# Side-chain substitutions at a minibinder interface with an ASCH domain

The target is an ASCH domain-containing protein from Actinomycetes: MIPDDLPTLALAFPGPERDRGVEAIISGRKTAMTALAEILDRAGEPVPETGTRYAVLDSDDRPAVVIELTEVRVIPFGEVDDRFARDEGRGYADAAEWAAAHRDFFAGETMTELLGYTPSVDDDALVVAERFRVVDPDTDGTAAGAH

The starting design is a minibinder of 68 residues: KMTRKEERKVYKKIEEVVKELKKIMEDEDSDKWKELKKFVDMMFDTIPPAYLFKLLLAYLKKLKEKKK

The two are predicted to dock like this:
Amino acid sequence: MIPDDLPTLALAFPGPERDRGVEAIISGRKTAMTALAEILDRAGEPVPETGTRYAVLDSDDRPAVVIELTEVRVIPFGEVDDRFARDEGRGYADAAEWAAAHRDFFAGETMTELLGYTPSVDDDALVVAERFRVVDPDTDGTAAGAH
Amino acid sequence: KMTRKEERKVYKKIEEVVKELKKIMEDEDSDKWKELKKFVDMMFDTIPPAYLFKLLLAYLKKLKEKKK
Repeated sequence: MIPDDLPTLALAFPGPERDRGVEAIISGRKTAMTALAEILDRAGEPVPETGTRYAVLDSDDRPAVVIELTEVRVIPFGEVDDRFARDEGRGYADAAEWAAAHRDFFAGETMTELLGYTPSVDDDALVVAERFRVVDPDTDGTAAGAH
Repeated sequence: KMTRKEERKVYKKIEEVVKELKKIMEDEDSDKWKELKKFVDMMFDTIPPAYLFKLLLAYLKKLKEKKK
């Protein structure tokens, strides 16, 4: 049913946190995600491309749902708005809550100890802001091949 | 890139390191354990699993050396 050759996306460590993220995707509550551009860059990861599909893994590390990136933007941290913050599906009521949580998380001593640096979360720090939709790989694959 | 089999091996290594970190930290420094778990959860979908494993393993080694 889900293709074996799709890249995978594993939300969180397996368990309740991953289960909540997967359920949020399936239910439509989570349609967005972010990553600090600095972290991607230092990890040697490219900014993903619109149209990329992922098999989202459940807590048994099995494909549960397929998503397709519909928008990928590199924007300042301070430009993450209320709707995007809510669409991350993590319970943020608005951008202020999203920003405060991220500044607190990345300023933590444990983060610096593990990374070896402290990522910038000033308003000018760049964020890779991604939007996505749940897709049916059988139907959507057919539409792509019509030409 | 990594095959699905290679990827599963890395996920298992991450699980093993996280279990070991929990054993060392949870009772001794509950707040730091919670911060580490948030780090793992946040980074799991942000950086490659091999890179996450490397960071966690280095941290585990530092903690074990402190106990000696």

The site spans a target loop running through Thr8, Ala10 and Phe13 and a helical surface bearing target Phe105, Thr110, Glu113 and Leu114. The binder's first helix meets the loop, its third meets the helical surface, and its second touches both. All structures and binding effects here are computed predictions and may be mistaken.

Each mutant is built on, and compared with, the best design so far, called the baseline. Residues belong to the binder unless marked as the target's.

## The first and third helices

Introduced together, Glu15 to Leu and Tyr51 to Thr are a predicted setback for binding. In the first helix, Leu15 keeps the contact with target Phe13 and removes a negative charge near target Asp61, which should be welcome. In the third, however, the short Thr51 hardly reaches target Ala43, where tyrosine rested, and Ile47 also loses that contact. This thinner packing may outweigh any electrostatic relief.

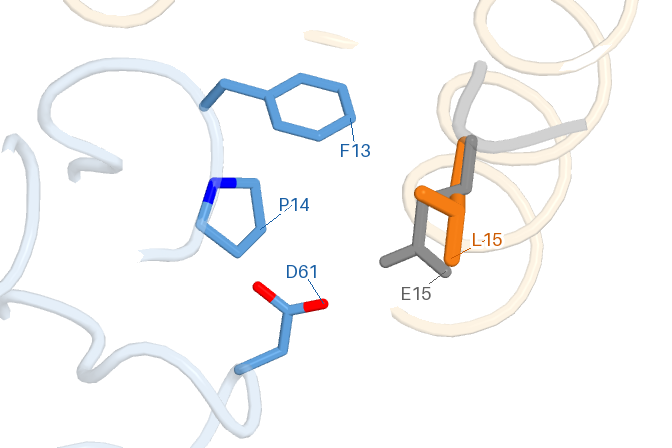
Glu15 to Leu beside target Phe13, Pro14 and Asp61, with the old side chain gray, the new one orange and target residues blue. Here and below, any dashes link polar atoms that lie close in one sampled model; the text follows the consensus of the predictions, so the two can differ.

For Glu15 to Leu paired with Tyr59 to Leu, the prediction is much worse. Leu59, in the third helix, still touches target Leu114 and adds target Glu113, but Leu36 loses target Leu114 and Glu35 loses its hydrogen bond to target Thr110. The tyrosine ring may support this whole corner, although Leu15, common to both mutants, could share the blame.

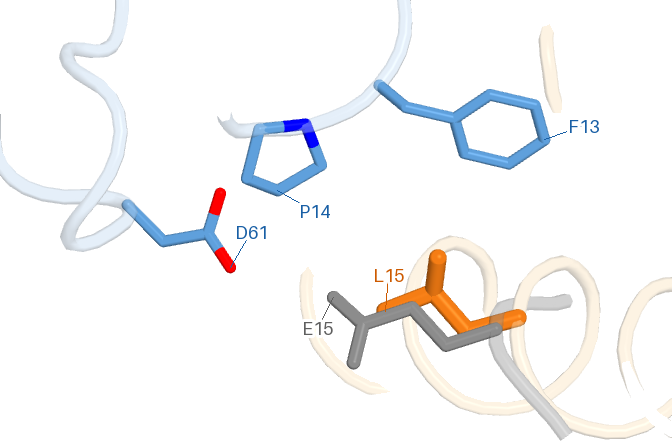
Glu15 to Leu near target Phe13, Pro14 and Asp61.

## Along the target's N-terminal loop

The binder bearing Phe44 to Met and Asp45 to Gln is predicted to outperform the baseline. At the end of the second helix, flexible Met44 retains the ring's contacts with target Ala10, Ala12 and Phe13, giving up target Pro14. Gln45 stays against target Leu11, and its backbone now hydrogen-bonds to that of target Ala10. The pair plausibly lets the two main chains fit more closely, and both substitutions enter the baseline.

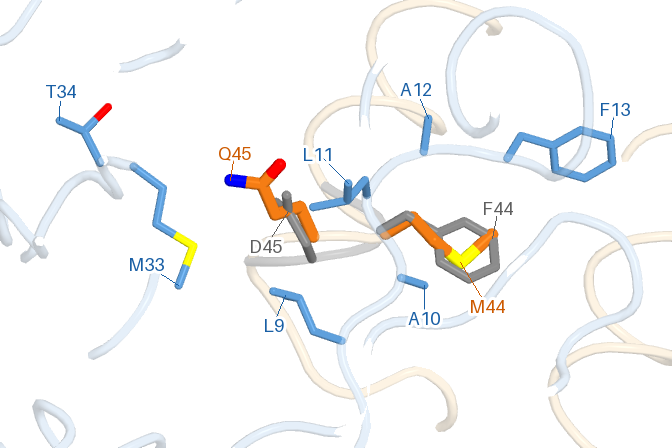
Phe44 to Met and Asp45 to Gln along target Ala10, Leu11, Ala12 and Phe13.

The variant with Arg4 to Tyr and Asp41 to Leu is modelled as a far weaker binder. Early in the first helix, Tyr4 trades arginine's hydrogen bonds to the backbone of target Asp4 and Leu6 for one to that of target Asp61. In the second, Leu41 keeps target Ala12 but cannot reproduce aspartate's hydrogen bond to the target Phe13 backbone. Either change could loosen the hold on the loop.

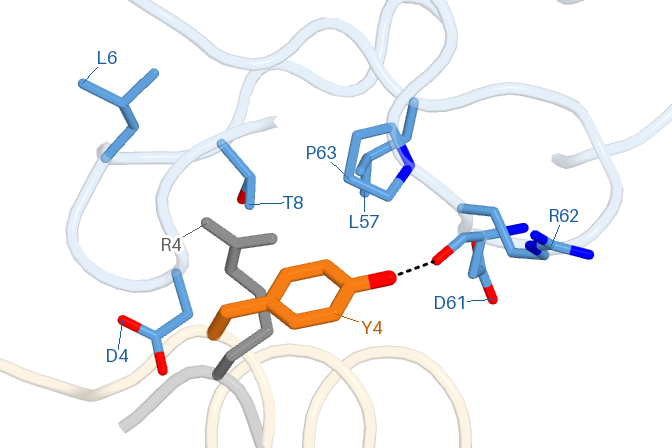
Arg4 to Tyr among target Asp4, Leu6, Thr8, Asp61 and Pro63.

Together, Tyr11 to Pro and Phe39 to Leu are expected to set binding back. Pro11 keeps only target Leu57 of tyrosine's partners and probably strains the first helix, where Glu7 also loses its hydrogen bond to target Thr8. In the second helix, Leu39 retains target Met111 but exchanges target Leu114 and Leu115 for target Phe105 and Thr110, suggesting a poorer reach into this hydrophobic patch.

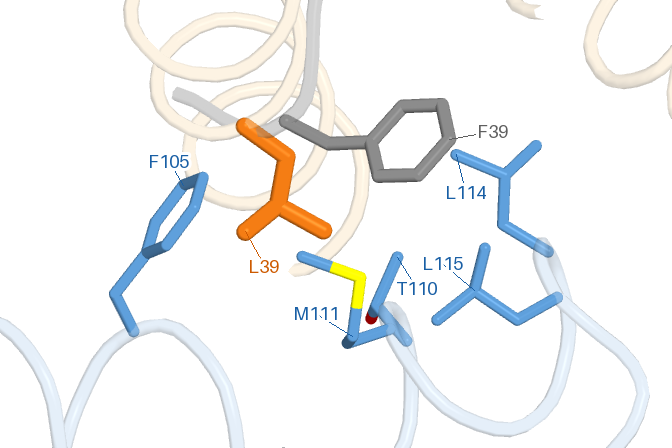
Phe39 to Leu with target Phe105, Thr110, Met111, Leu114 and Leu115.

## The second helix and its neighbors

The computed verdict on Glu35 to Asp with Tyr59 to Trp is much worse. Asp35, one methylene shorter, touches target Thr110 without hydrogen-bonding to it. Trp59 lies against target Glu113 and Leu114, so an aromatic contact survives. The missing bond or the bulkier ring may be responsible.

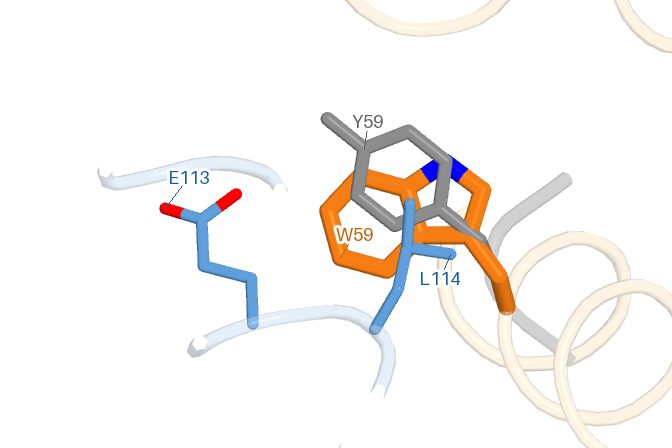
Tyr59 to Trp against target Glu113 and Leu114.

The mutant carrying Asp41 to Phe and Pro48 to Gln is predicted to underperform the baseline. Phe41 reaches target Arg90 but forfeits the hydrogen bond to the target Phe13 backbone, and Lys32 loses its salt bridge to target Glu113. In the loop after the second helix, Gln48 adds a backbone hydrogen bond to target Glu45, though it sacrifices proline's rigidity. The new contacts apparently do not compensate.

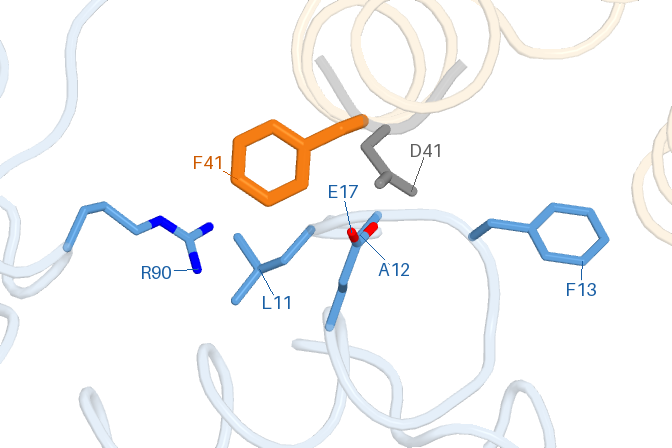
Asp41 to Phe near target Ala12, Phe13 and Arg90.

The Val18 to Leu, Val40 to Ala variant is computed to bind far more weakly. These positions meet target Phe13 from the first and second helices, and both still touch it. Enlarging one side chain while shrinking the other may reshape the ring's seat and displace the first helix, since Tyr11 loses target Ala10 and Leu57.

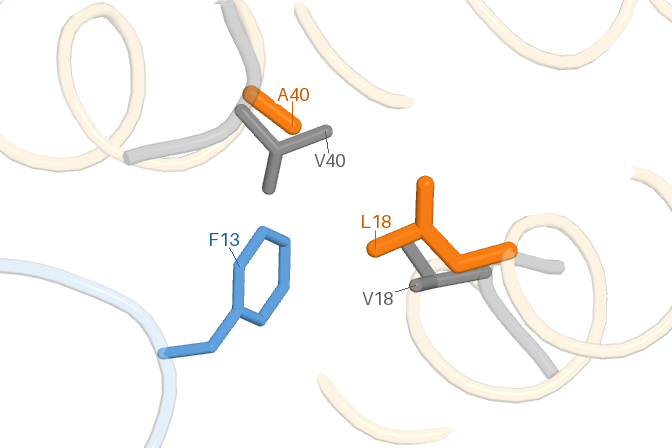
Val18 to Leu and Val40 to Ala around target Phe13.

Introduced jointly, Tyr11 to Arg and Gln45 to Glu are predicted to be neutral for binding. Arg11 preserves the hydrogen bond to target Thr8 and the contact with target Leu57, but approaches the like-charged target Arg18. Glu45 keeps the backbone bond to target Ala10 and gains a salt bridge with target Arg90. The effects may cancel or simply be small, and neither substitution is kept.

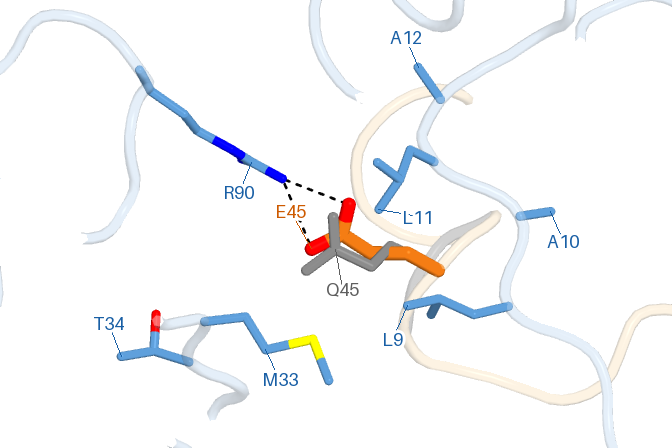
Gln45 to Glu beside target Ala10, Leu11 and Arg90.

In a word, the prediction for Lys37 to Trp with Asp41 to Phe is worse. Trp37, in the second helix, stays on target Phe13 and hydrogen-bonds to target Glu17. Phe41 again lacks the bond to the target backbone, and the Lys32 salt bridge again disappears. The nonpolar replacements at position 41 share that missing bond, suggesting that it matters more than added surface.

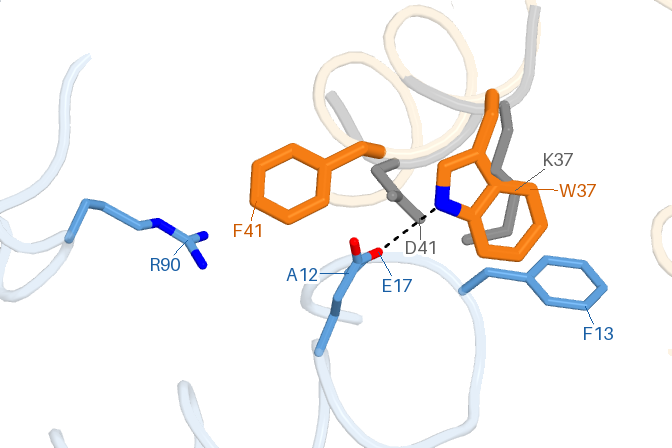
Lys37 to Trp and Asp41 to Phe with target Ala12, Phe13, Glu17 and Arg90.

## Facing the target's helices

The binder bearing Leu36 to Phe and Tyr59 to Ala is expected to fall far short of the baseline. Both original residues rest on target Leu114. Phe36, in the second helix, leaves it and only grazes target Thr110, while Ala59 is too short to cover it. Lys32 and Glu35 also lose their polar contacts, as though this edge has lifted.

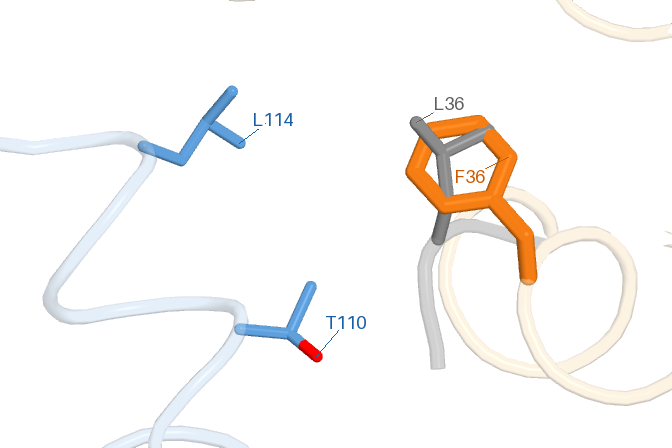
Leu36 to Phe near target Thr110 and Leu114.

The variant combining Tyr11 to Arg and Met42 to Tyr is a stronger predicted binder than the baseline. In the second helix, Met42 packed against target Phe105 alone. Tyr42 adds target Ile39 and Phe106 and hydrogen-bonds to the backbone of target Leu36, a good use of a hydrophobic ring with a polar tip. Arg11 makes only glancing contacts and earlier belonged to a neutral pair, so Tyr42 is the likelier contributor, though it is not tested alone. Both are carried forward.

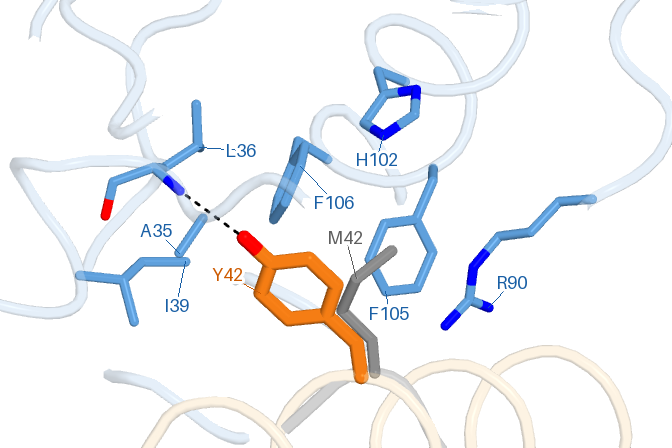
Met42 to Tyr among target Leu36, Ile39, Phe105 and Phe106.

Introduced into this new baseline, Phe39 to Leu and Leu56 to Phe are a predicted setback. Phe56, in the third helix, settles on target Leu114, which leucine only brushed, but Leu36 loses that contact. Leu39 again gains target Phe105 and Thr110 while missing target Leu115. Both Leu39 mutants are thus consistent with a preference for the larger ring.

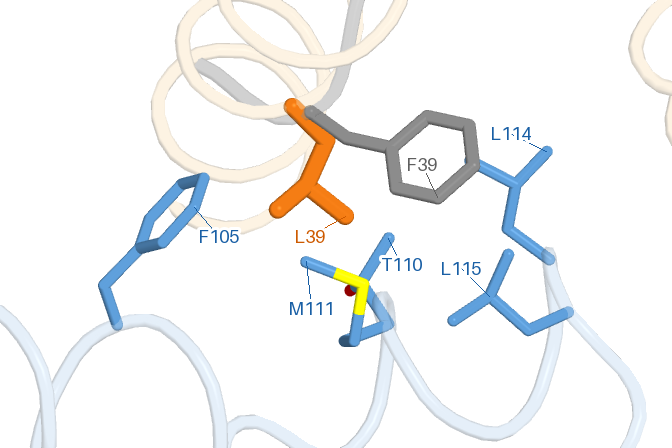
Phe39 to Leu facing target Phe105, Thr110, Met111, Leu114 and Leu115.

## The margins of the interface

The computed effect of Arg4 to Pro with Leu63 to Ser is neutral, and the baseline stands. Pro4 gives up hydrogen bonds to the backbone of target Pro3 and Leu6, while position 63, in the third helix, has no lasting target contact either way. Arginine's bonds therefore look dispensable here, which points the earlier Tyr4/Leu41 loss toward Leu41 or the tyrosine's bulk.

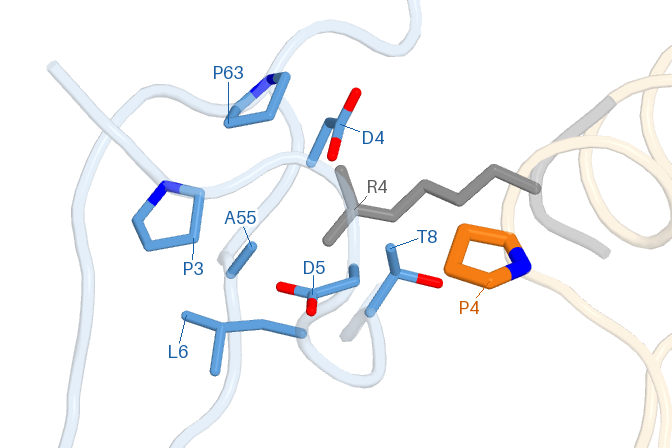
Arg4 to Pro beside target Pro3, Asp4, Leu6 and Thr8.

The mutant with Lys1 to Ala and Arg11 to Ile is predicted to underperform the baseline. The terminal residue makes no steady target contact in either form, and Ile11 merely skims target Asp61, so the contacts explain little. Removing two positive charges near an acidic part of the target is one possible cause.

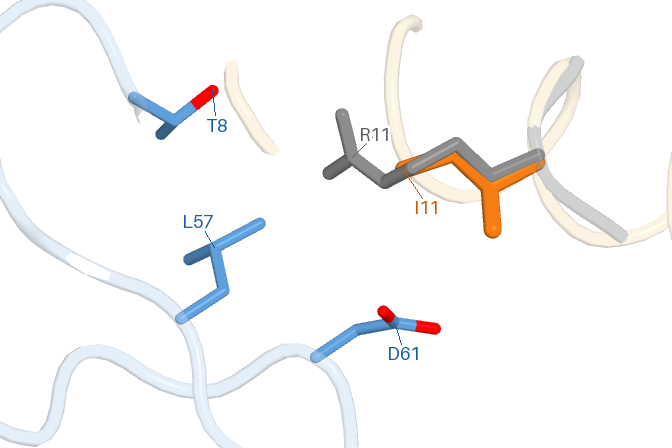
Arg11 to Ile near target Thr8, Leu57 and Asp61.

The Ile14 to Arg, Tyr59 to His variant is modelled as a much weaker binder. In the first helix, Arg14 loses isoleucine's light touch on target Phe13. His59 still meets target Glu113 and Leu114 but lacks the hydrogen bond that tyrosine makes to the glutamate in this baseline. The binder shifts, and Glu15 leaves target Phe13. Every Tyr59 replacement accompanies a large predicted loss, which implicates that position, although each has a partner substitution.

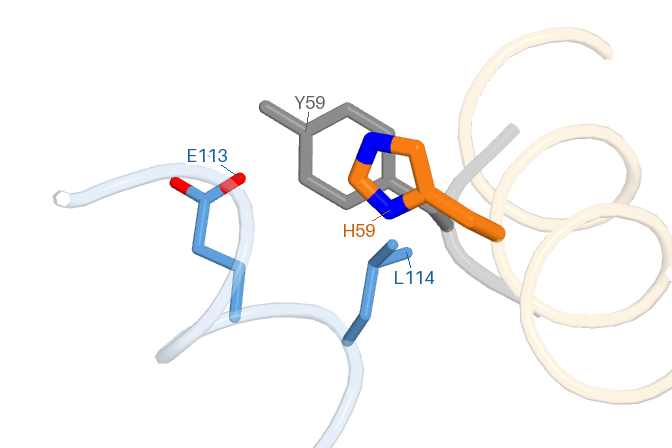
Tyr59 to His against target Glu113 and Leu114.

## What the target favors

The best design carries Tyr11 to Arg, Met42 to Tyr, Phe44 to Met and Asp45 to Gln. It is predicted to bind far better than the starting design, with a confidently modelled interface: KMTRKEERKVRKKIEEVVKELKKIMEDEDSDKWKELKKFVDYMMQTIPPAYLFKLLLAYLKKLKEKKK

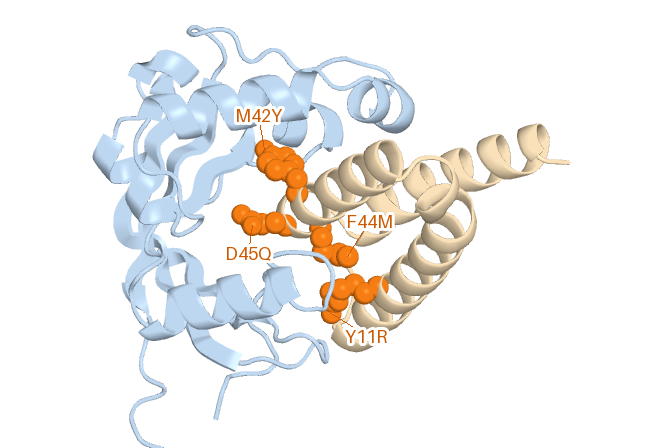
The final complex, with the target pale blue, the binder pale orange and the side chains that differ from the start as orange spheres.

Because substitutions come in pairs, individual preferences remain inferences. Along the target loop, the predictions favor compact valines at 18 and 40 around target Phe13, Asp41 bonding to its backbone, and flexible Met44 beside a Gln45 whose backbone pairs with target Ala10.

On the helical surface, they favor Tyr42 against target Ile39, Phe105 and Phe106, and Phe39 on target Met111, Leu114 and Leu115. Leu36 and Tyr59 cover target Leu114, with Tyr59 and Lys32 supplying polar partners for target Glu113. Glu35 and Tyr51 appear worth keeping at full length, whereas positions 4 and 63 seem more tolerant.

The predictions argue against replacing Tyr59, making position 41 nonpolar, shrinking Phe39, resizing the valine pair, or placing proline or isoleucine at 11. Extra contacts alone are a poor guide, since several mutants gain them while their predicted binding falls.